# Tuning a nanobody against an HK97 gp10 family phage protein

The starting design is a nanobody that lays its CDR3 loop along a strand of its target, an HK97 gp10 family phage protein.

Target: MAKIKIGRLADEITSQLRKYSQVIADDVEQIMDDVTKEAVGRLKSKIQEVGLVQTGDYMRGWTRKRVPNGWVIHNKTEYRLAHLLEYGHATVDGGRVPGTPHIRPIEDWLEKEFEDRVEKAIKQ

Starting nanobody: EVQLVESGGGVVQPGGSLRLSCAASGFTFSFYEMYWYRQAAGIERELIASIFPDGSTTYVKSVKGRFTISRDNSENTMYLQMNSLRAEDTGLYYCAKNKGPSGGGIIFFRAPELYWGQGTLVTVSS

This is the structural model for those sequences.
């Protein structure tokens, strides 16, 4: 999902950012950098926790990439496998292999943690 | 080419119902989280509902309990069932898809980068 980043914050926070835009923008960029780095580490730990470690290349493939509008956390080498592991897949006989959630929990943590840190930065 | 085409908008009385559809093409629909946004006159588009590849959903407070997002991966179509409509639900409704990975990663952007449909108009008036 393209999660609603700063846009999920209250209008109050957005208004305050406009007033102090340069200082807050630098803080937001630093927070985005910090939380996405932490998210990669948490994702690797989650992969171990849920038992996906026998795909050592899978765990090692997780990284982050800076892009003009922010960050992308992705698997450089096993990106097709990531979807199948997270959401499961259909079998040829009409059955289904269930998913093992490991990406979405980290995405949820990332969004909440970012919101909390931005809120704290604004209150300083 | 990613294409999203909304339909099902119209004029209804308060308390009424509408079902919106979003026909998708140009990508593997079942791999992507999909969204409904709406835009009332004079304000920014707002996210109102999301649906994940596994069918799980999220809603904003103002529509929770009244709107139901769903998807049919075999038809490459997303739906929004809108019940108990109110005047404040009037607006242009858009389906949207993120530009990021095929559901196998996390996109963390300052502002969403989305593909959009053209929108379908919903008018709730007595």

Numbering is sequential along each chain, without an antibody scheme. Binder Ile106, Phe108 and Arg110 form backbone hydrogen bonds with target Ile73, Trp71 and Asn69, while their side chains reach neighbouring helices. CDR1 and CDR2 rest against target His83, Tyr87 and Arg104.

Every structure and outcome here is a computed prediction; nothing has been measured. Each candidate adds binder substitutions to the running best and is compared with it. Only improvements carry forward.

## 1. Phe108Leu/Phe109Gln/Ala111Lys

Problem: Would Phe108Leu/Phe109Gln/Ala111Lys loosen the binder's grip?

Solution: No, its predicted grip tightens, making this the running best. In CDR3, Leu108 keeps most of phenylalanine's hydrophobic contacts but loses target Val35. Binder Gln109 trades some packing for a hydrogen bond to the target Pro68 backbone, and binder Lys111 lies against target Asn69. Polar side chains may suit this target loop, though the pose shifts and no substitution earns sole credit.

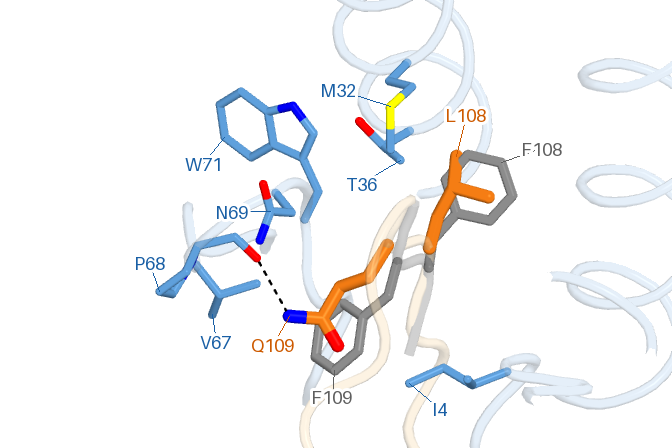
Phe108Leu/Phe109Gln near target Met32, Pro68 and Asn69, with old side chains gray, new ones orange and target residues blue. Here and below, any dashes link polar atoms that lie close in one sampled model; a bond that most other predictions lack is treated as absent in the text.

## 2. Glu33Arg/Asn98Ser

Problem: Is binding preserved with Glu33Arg/Asn98Ser?

Solution: Preserved and improved, the prediction says, so both carry forward. In CDR1, position 33 exchanges a hydrogen bond to the target Ala2 backbone for salt bridges with target Glu107 and Glu111. Charge pairing plausibly helps, although binder position 98, without steady contacts before or after, could contribute indirectly.

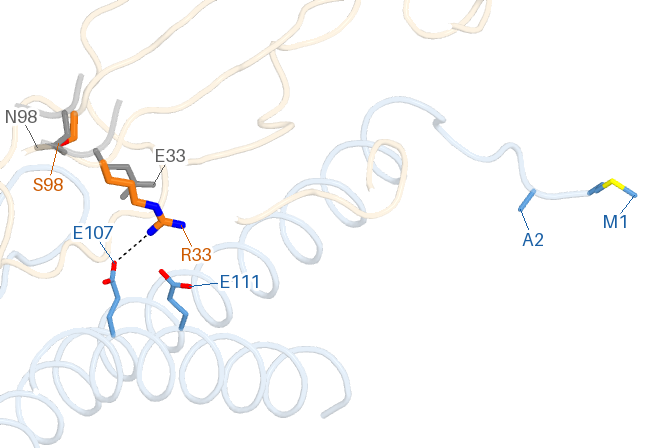
Glu33Arg/Asn98Ser with target Ala2, Glu107 and Glu111.

## 3. Ile106Glu/Glu113Phe

Problem: What does Ile106Glu/Glu113Phe do to binding?

Solution: It greatly weakens predicted binding, leaving no reliable pose. Binder Ile106 ordinarily nestles among target Ile73, Ile103, Ile106 and Glu107, probably a poor home for negative charge. Replacing binder Glu113, beside target Pro68, may also matter.

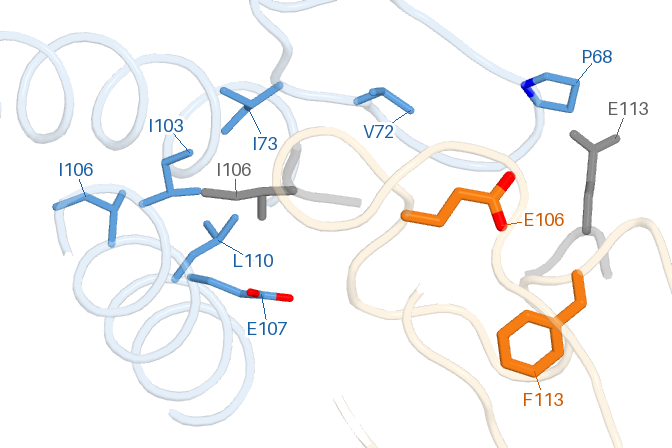
Ile106Glu/Glu113Phe laid onto the earlier pose, near target Pro68, Ile73 and Ile103.

## 4. Phe52Trp/Leu108Ile/Arg110Leu

Problem: Does Phe52Trp/Leu108Ile/Arg110Leu make the binder stick better?

Solution: No, modelled binding stays roughly level, and the running best stands. In CDR2, Trp52 adds a hydrogen bond to target Glu107. Binder Ile108 loses target Thr36, while binder Leu110 swaps the salt bridge with target Glu29 for contact with target Phe114. Gains and losses may cancel.

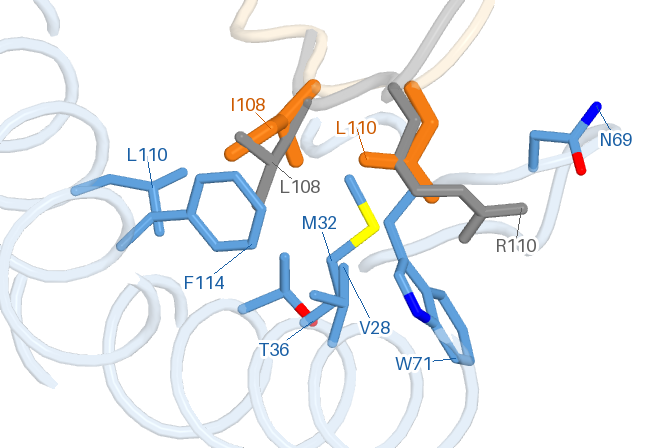
Leu108Ile/Arg110Leu beside target Met32, Thr36 and Phe114.

## 5. Phe31Leu/Arg110Leu

Problem: Is Phe31Leu/Arg110Leu an improvement?

Solution: No, a predicted regression. In CDR1, Leu31 still touches target His83. Binder Leu110 retains packing against target Val28 and Met32 but cannot reproduce arginine's side-chain bonds to target Glu29 and Asn69, a loss that may go uncompensated here.

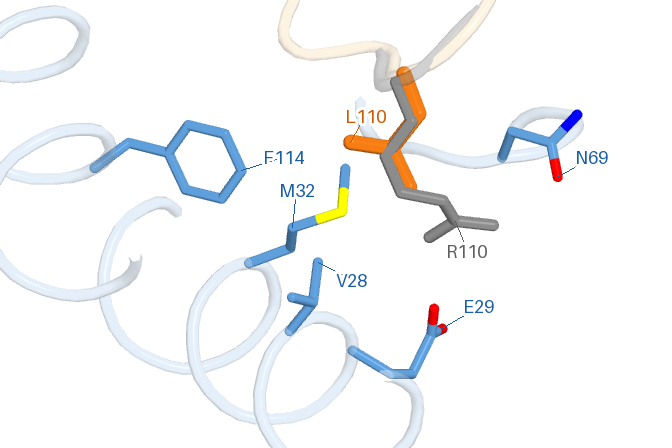
Arg110Leu near target Glu29, Met32 and Asn69.

## 6. Leu108Val/Gln109Ile

Problem: What would you expect Leu108Val/Gln109Ile to do to binding?

Solution: Weaken it severely, by prediction; no dependable pose emerges. Valine may be too short to fill leucine's place against target Met32, Leu110 and Phe114. Isoleucine also lacks the amide with which binder Gln109 bonds to target Pro68.

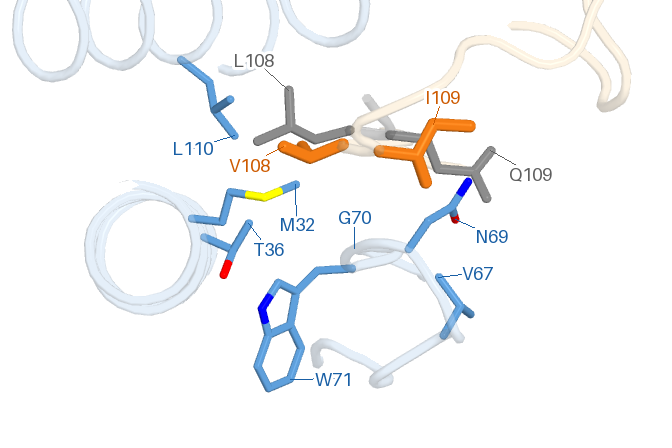
Leu108Val/Gln109Ile with target Met32, Val67 and Asn69.

## 7. Arg33His/Arg110His

Problem: If made, would the Arg33His/Arg110His candidate lose grip?

Solution: Yes, its computed grip loosens sharply, and its placement is uncertain. The two arginines form salt bridges with target Glu107, Glu111 and Glu29. Histidine, shorter and mostly neutral, probably replaces them poorly in this pose.

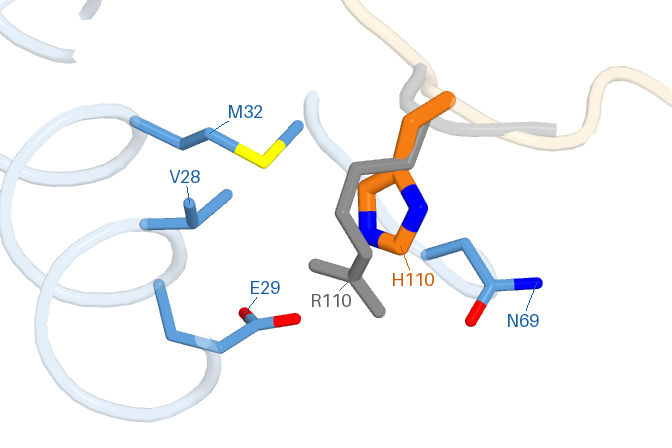
Arg110His beside target Glu29, Met32 and Asn69.

## 8. Ser56Thr/Ile106Pro

Problem: Is binding preserved with Ser56Thr/Ile106Pro?

Solution: No, predicted binding is reduced. In CDR2, Thr56 touches target Arg104 without serine's hydrogen bond. Binder Pro106 keeps a backbone bond to target Ile73 but loses target Ile103 and Ile106, suggesting that its compact ring underfills this hydrophobic patch.

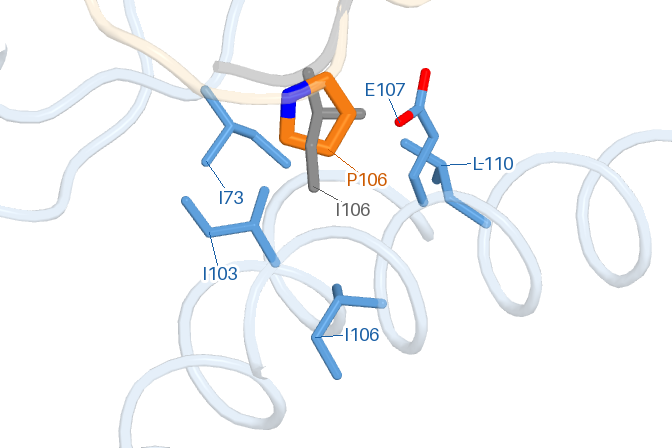
Ile106Pro among target Ile73, Ile103 and Ile106.

## 9. Arg33Asp/Gly100Tyr

Problem: Does Arg33Asp/Gly100Tyr help the binder stick?

Solution: Yes, modelled binding improves, giving a new running best. In CDR3, Tyr100 covers target Val67 and Val72, where glycine offers no steady contact. Binder Asp33 gives up the salt bridges, and CDR2 loses contacts with target Arg104 as the pose shifts. The aromatic packing may outweigh these losses.

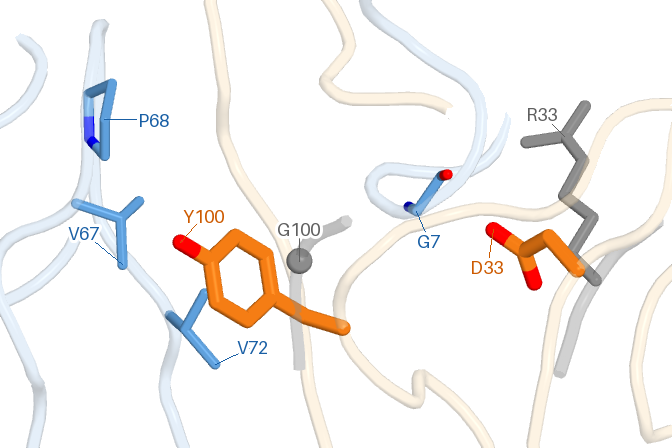
Arg33Asp/Gly100Tyr with target Val67 and Val72, the old binder laid onto the new pose.

## 10. Phe52Glu/Ile106His/Ile107Arg

Problem: Does Phe52Glu/Ile106His/Ile107Arg represent an improvement?

Solution: No, a large predicted regression, in a different pose. Binder His106 loses isoleucine's packing and its backbone bond to target Ile73. Binder Arg107 leaves target Val72 to pair with target Asp33, while binder position 52, previously free, pairs with target Lys37. These salt bridges apparently cannot replace the hydrophobic fit.

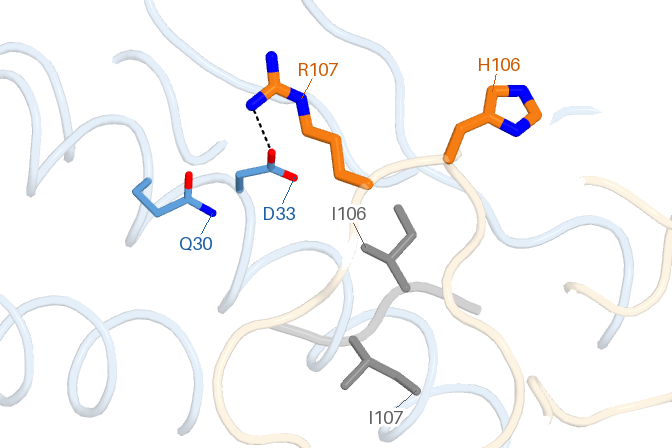
Ile106His/Ile107Arg near target Gln30 and Asp33, the old binder laid onto the new pose.

## 11. Asp33Thr/Ile107Leu

Problem: What should Asp33Thr/Ile107Leu do to binding, if anything?

Solution: It is predicted to weaken it greatly. Binder position 33 still has no lasting contact, and binder Leu107 meets target Val72 as isoleucine does. Binder Tyr100 loses that valine, but the contacts hardly explain so large a drop.

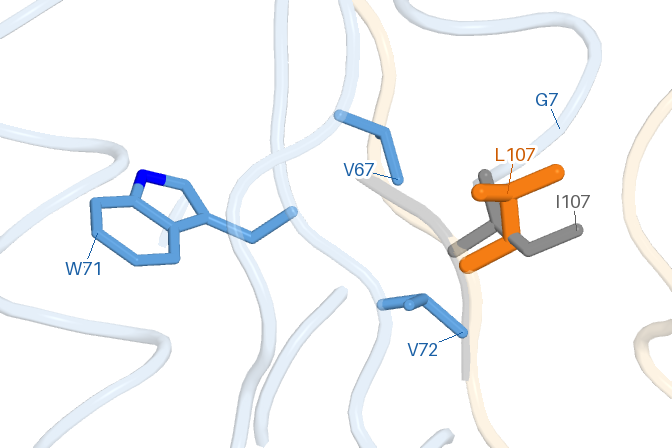
Ile107Leu beside target Val67, Trp71 and Val72.

## 12. Phe31Asp/Ser56Gly/Arg110Leu

Problem: Would Phe31Asp/Ser56Gly/Arg110Leu cost the binder grip?

Solution: Yes, its predicted grip loosens. Binder Asp31 replaces aromatic packing with a hydrogen bond to target Tyr79 and a salt bridge to target Arg80. Binder position 56 remains unengaged, and binder Leu110 again forfeits target Glu29. The new polar bonds seem insufficient compensation.

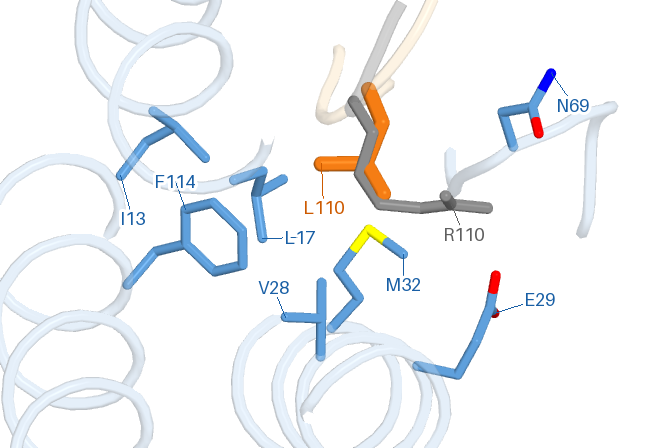
Arg110Leu with target Val28, Glu29 and Met32.

## 13. Phe52Leu/Gly104Asp/Leu108Phe

Problem: Does Phe52Leu/Gly104Asp/Leu108Phe preserve binding?

Solution: It preserves and improves computed binding, and becomes the running best. Binder Phe108 adds target Val35 and Leu110 to leucine's contacts, plausibly filling the pocket better. Binder position 52 stays unengaged and 104 still only grazes the target, but the pose shifts, so the ring cannot take sole credit.

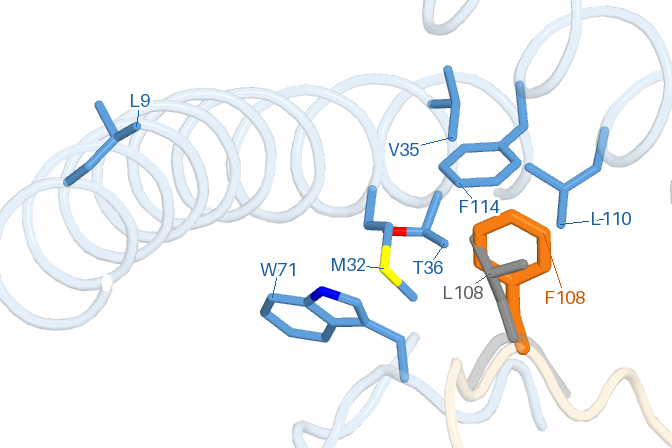
Leu108Phe among target Met32, Val35, Leu110 and Phe114.

## 14. Tyr100Phe/Arg110Lys

Problem: How does Tyr100Phe/Arg110Lys affect binding?

Solution: It weakens predicted binding. Binder Phe100 keeps tyrosine's contacts with target Lys65, Val67 and Val72. Binder Lys110 still pairs with target Glu29 but loses packing and a side-chain hydrogen bond with target Asn69. Arginine's broad guanidinium group may offer more than charge, though tyrosine's missing hydroxyl could also count.

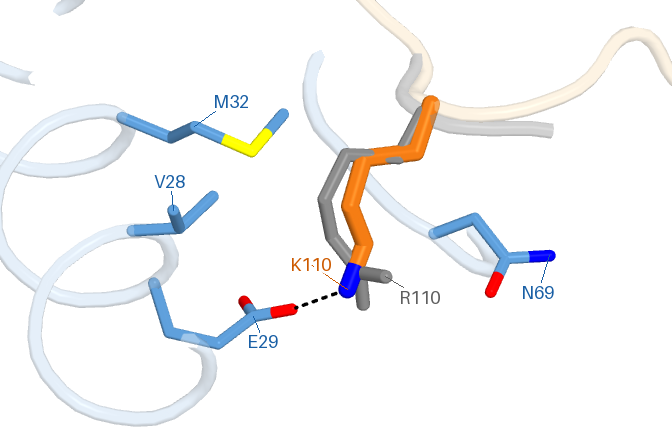
Arg110Lys near target Glu29 and Asn69.

## 15. Gly105Ala/Phe108Asn

Problem: Does Gly105Ala/Phe108Asn make the binder stick better?

Solution: No, modelled binding is far worse, with no trustworthy pose. Asparagine would put a small polar group in phenylalanine's hydrophobic pocket. Alanine may also constrain CDR3 where the glycine backbone bonds to target Arg104.

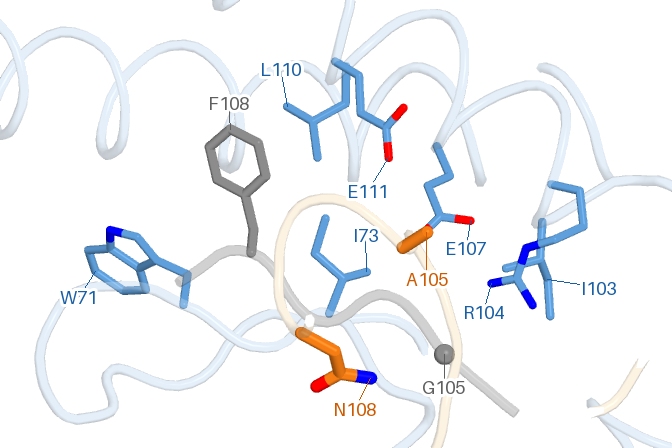
Gly105Ala/Phe108Asn laid onto the earlier pose, near target Trp71, Arg104 and Leu110.

## 16. Tyr100Gln/Phe108Val

Problem: Is Tyr100Gln/Phe108Val an improvement?

Solution: No, a steep predicted regression. Binder Gln100 loses tyrosine's packing, and binder Val108 no longer reaches target Val35 or Phe114. In the shifted pose, binder Ser102 gains hydrogen bonds to target His83 and Tyr87, apparently too little to offset removing both rings.

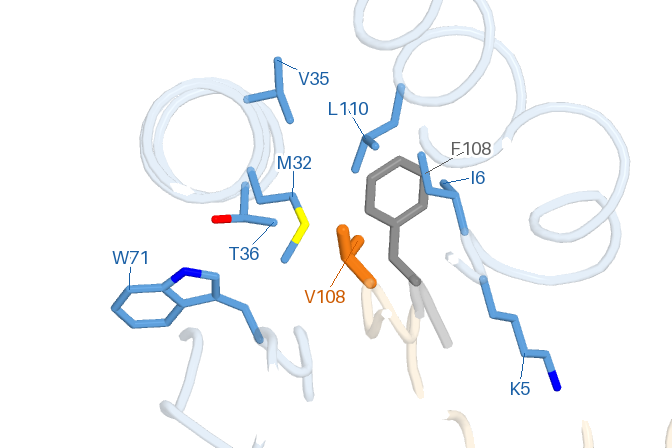
Phe108Val beside target Met32, Val35 and Thr36.

## 17. Ile106Met/Arg110His

Problem: What would you expect from Ile106Met/Arg110His?

Solution: Weaker binding is predicted. Binder Met106 keeps isoleucine's partners, whereas binder His110 reduces the salt bridge with target Glu29 to a hydrogen bond. Lost charge is a plausible cause, though methionine's flexibility and a shifted pose may contribute.

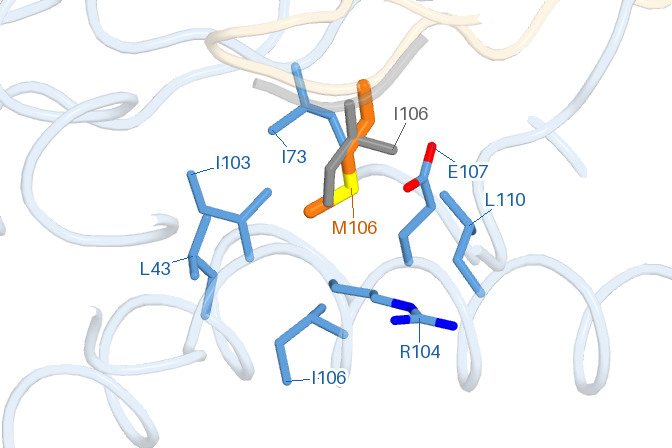
Ile106Met among target Ile73, Ile103 and Glu107.

## 18. Tyr100Thr/Gly103Leu

Problem: Would the Tyr100Thr/Gly103Leu candidate lose grip?

Solution: Yes, its computed grip loosens greatly. Binder Thr100 loses target Lys65 and Val67 and only brushes target Val72. In CDR3, Leu103 settles against target His83 and Tyr87, which glycine merely skims, but the pose shifts and packing on target Asn69 is lost. Threonine is probably too small to replace the ring.

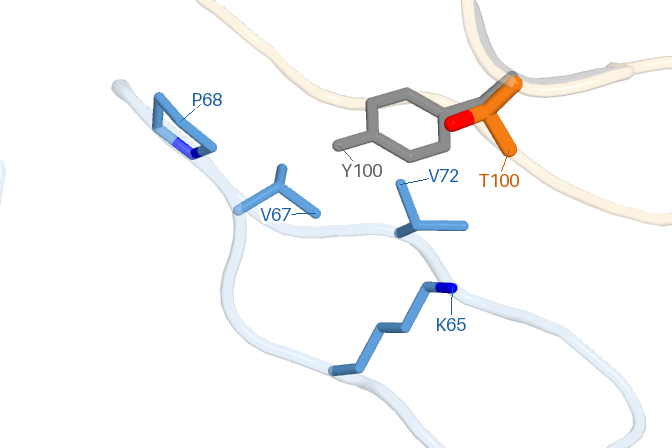
Tyr100Thr near target Lys65, Val67 and Val72.

## The resulting design

Candidate 13 is the overall best, with a confidently modelled interface and far better predicted binding than the start. It carries Glu33Asp/Phe52Leu/Asn98Ser/Gly100Tyr/Gly104Asp/Phe109Gln/Ala111Lys, with binder position 108 back at phenylalanine.

Final nanobody: EVQLVESGGGVVQPGGSLRLSCAASGFTFSFYDMYWYRQAAGIERELIASILPDGSTTYVKSVKGRFTISRDNSENTMYLQMNSLRAEDTGLYYCAKSKYPSGDGIIFQRKPELYWGQGTLVTVSS

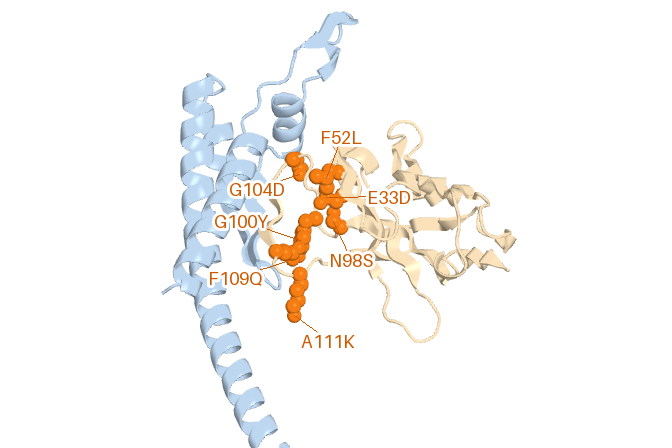
The final complex, target pale blue and binder pale orange, with side chains that differ from the start as orange spheres.

## What this target wants

The predictions favor a CDR3 whose backbone pairs with target Asn69, Trp71 and Ile73. Because substitutions come in groups, the side-chain preferences are inferences.

Binder position 106 suits isoleucine, facing the target's own isoleucines. Binder position 108 suits a large hydrophobic group: phenylalanine reaches most of the pocket, while leucine and isoleucine appear workable. Binder Arg110 serves both target Glu29 and Asn69, and binder Tyr100 covers target Lys65, Val67 and Val72. Binder Gln109 and Lys111 fit the adjoining target loop, while salt bridges from binder position 33 appear dispensable once tyrosine occupies 100.

The predictions argue against polar residues or proline at binder position 106, valine or asparagine at 108, exchanging the ring at 100 for a smaller polar group, and replacing arginine at 110.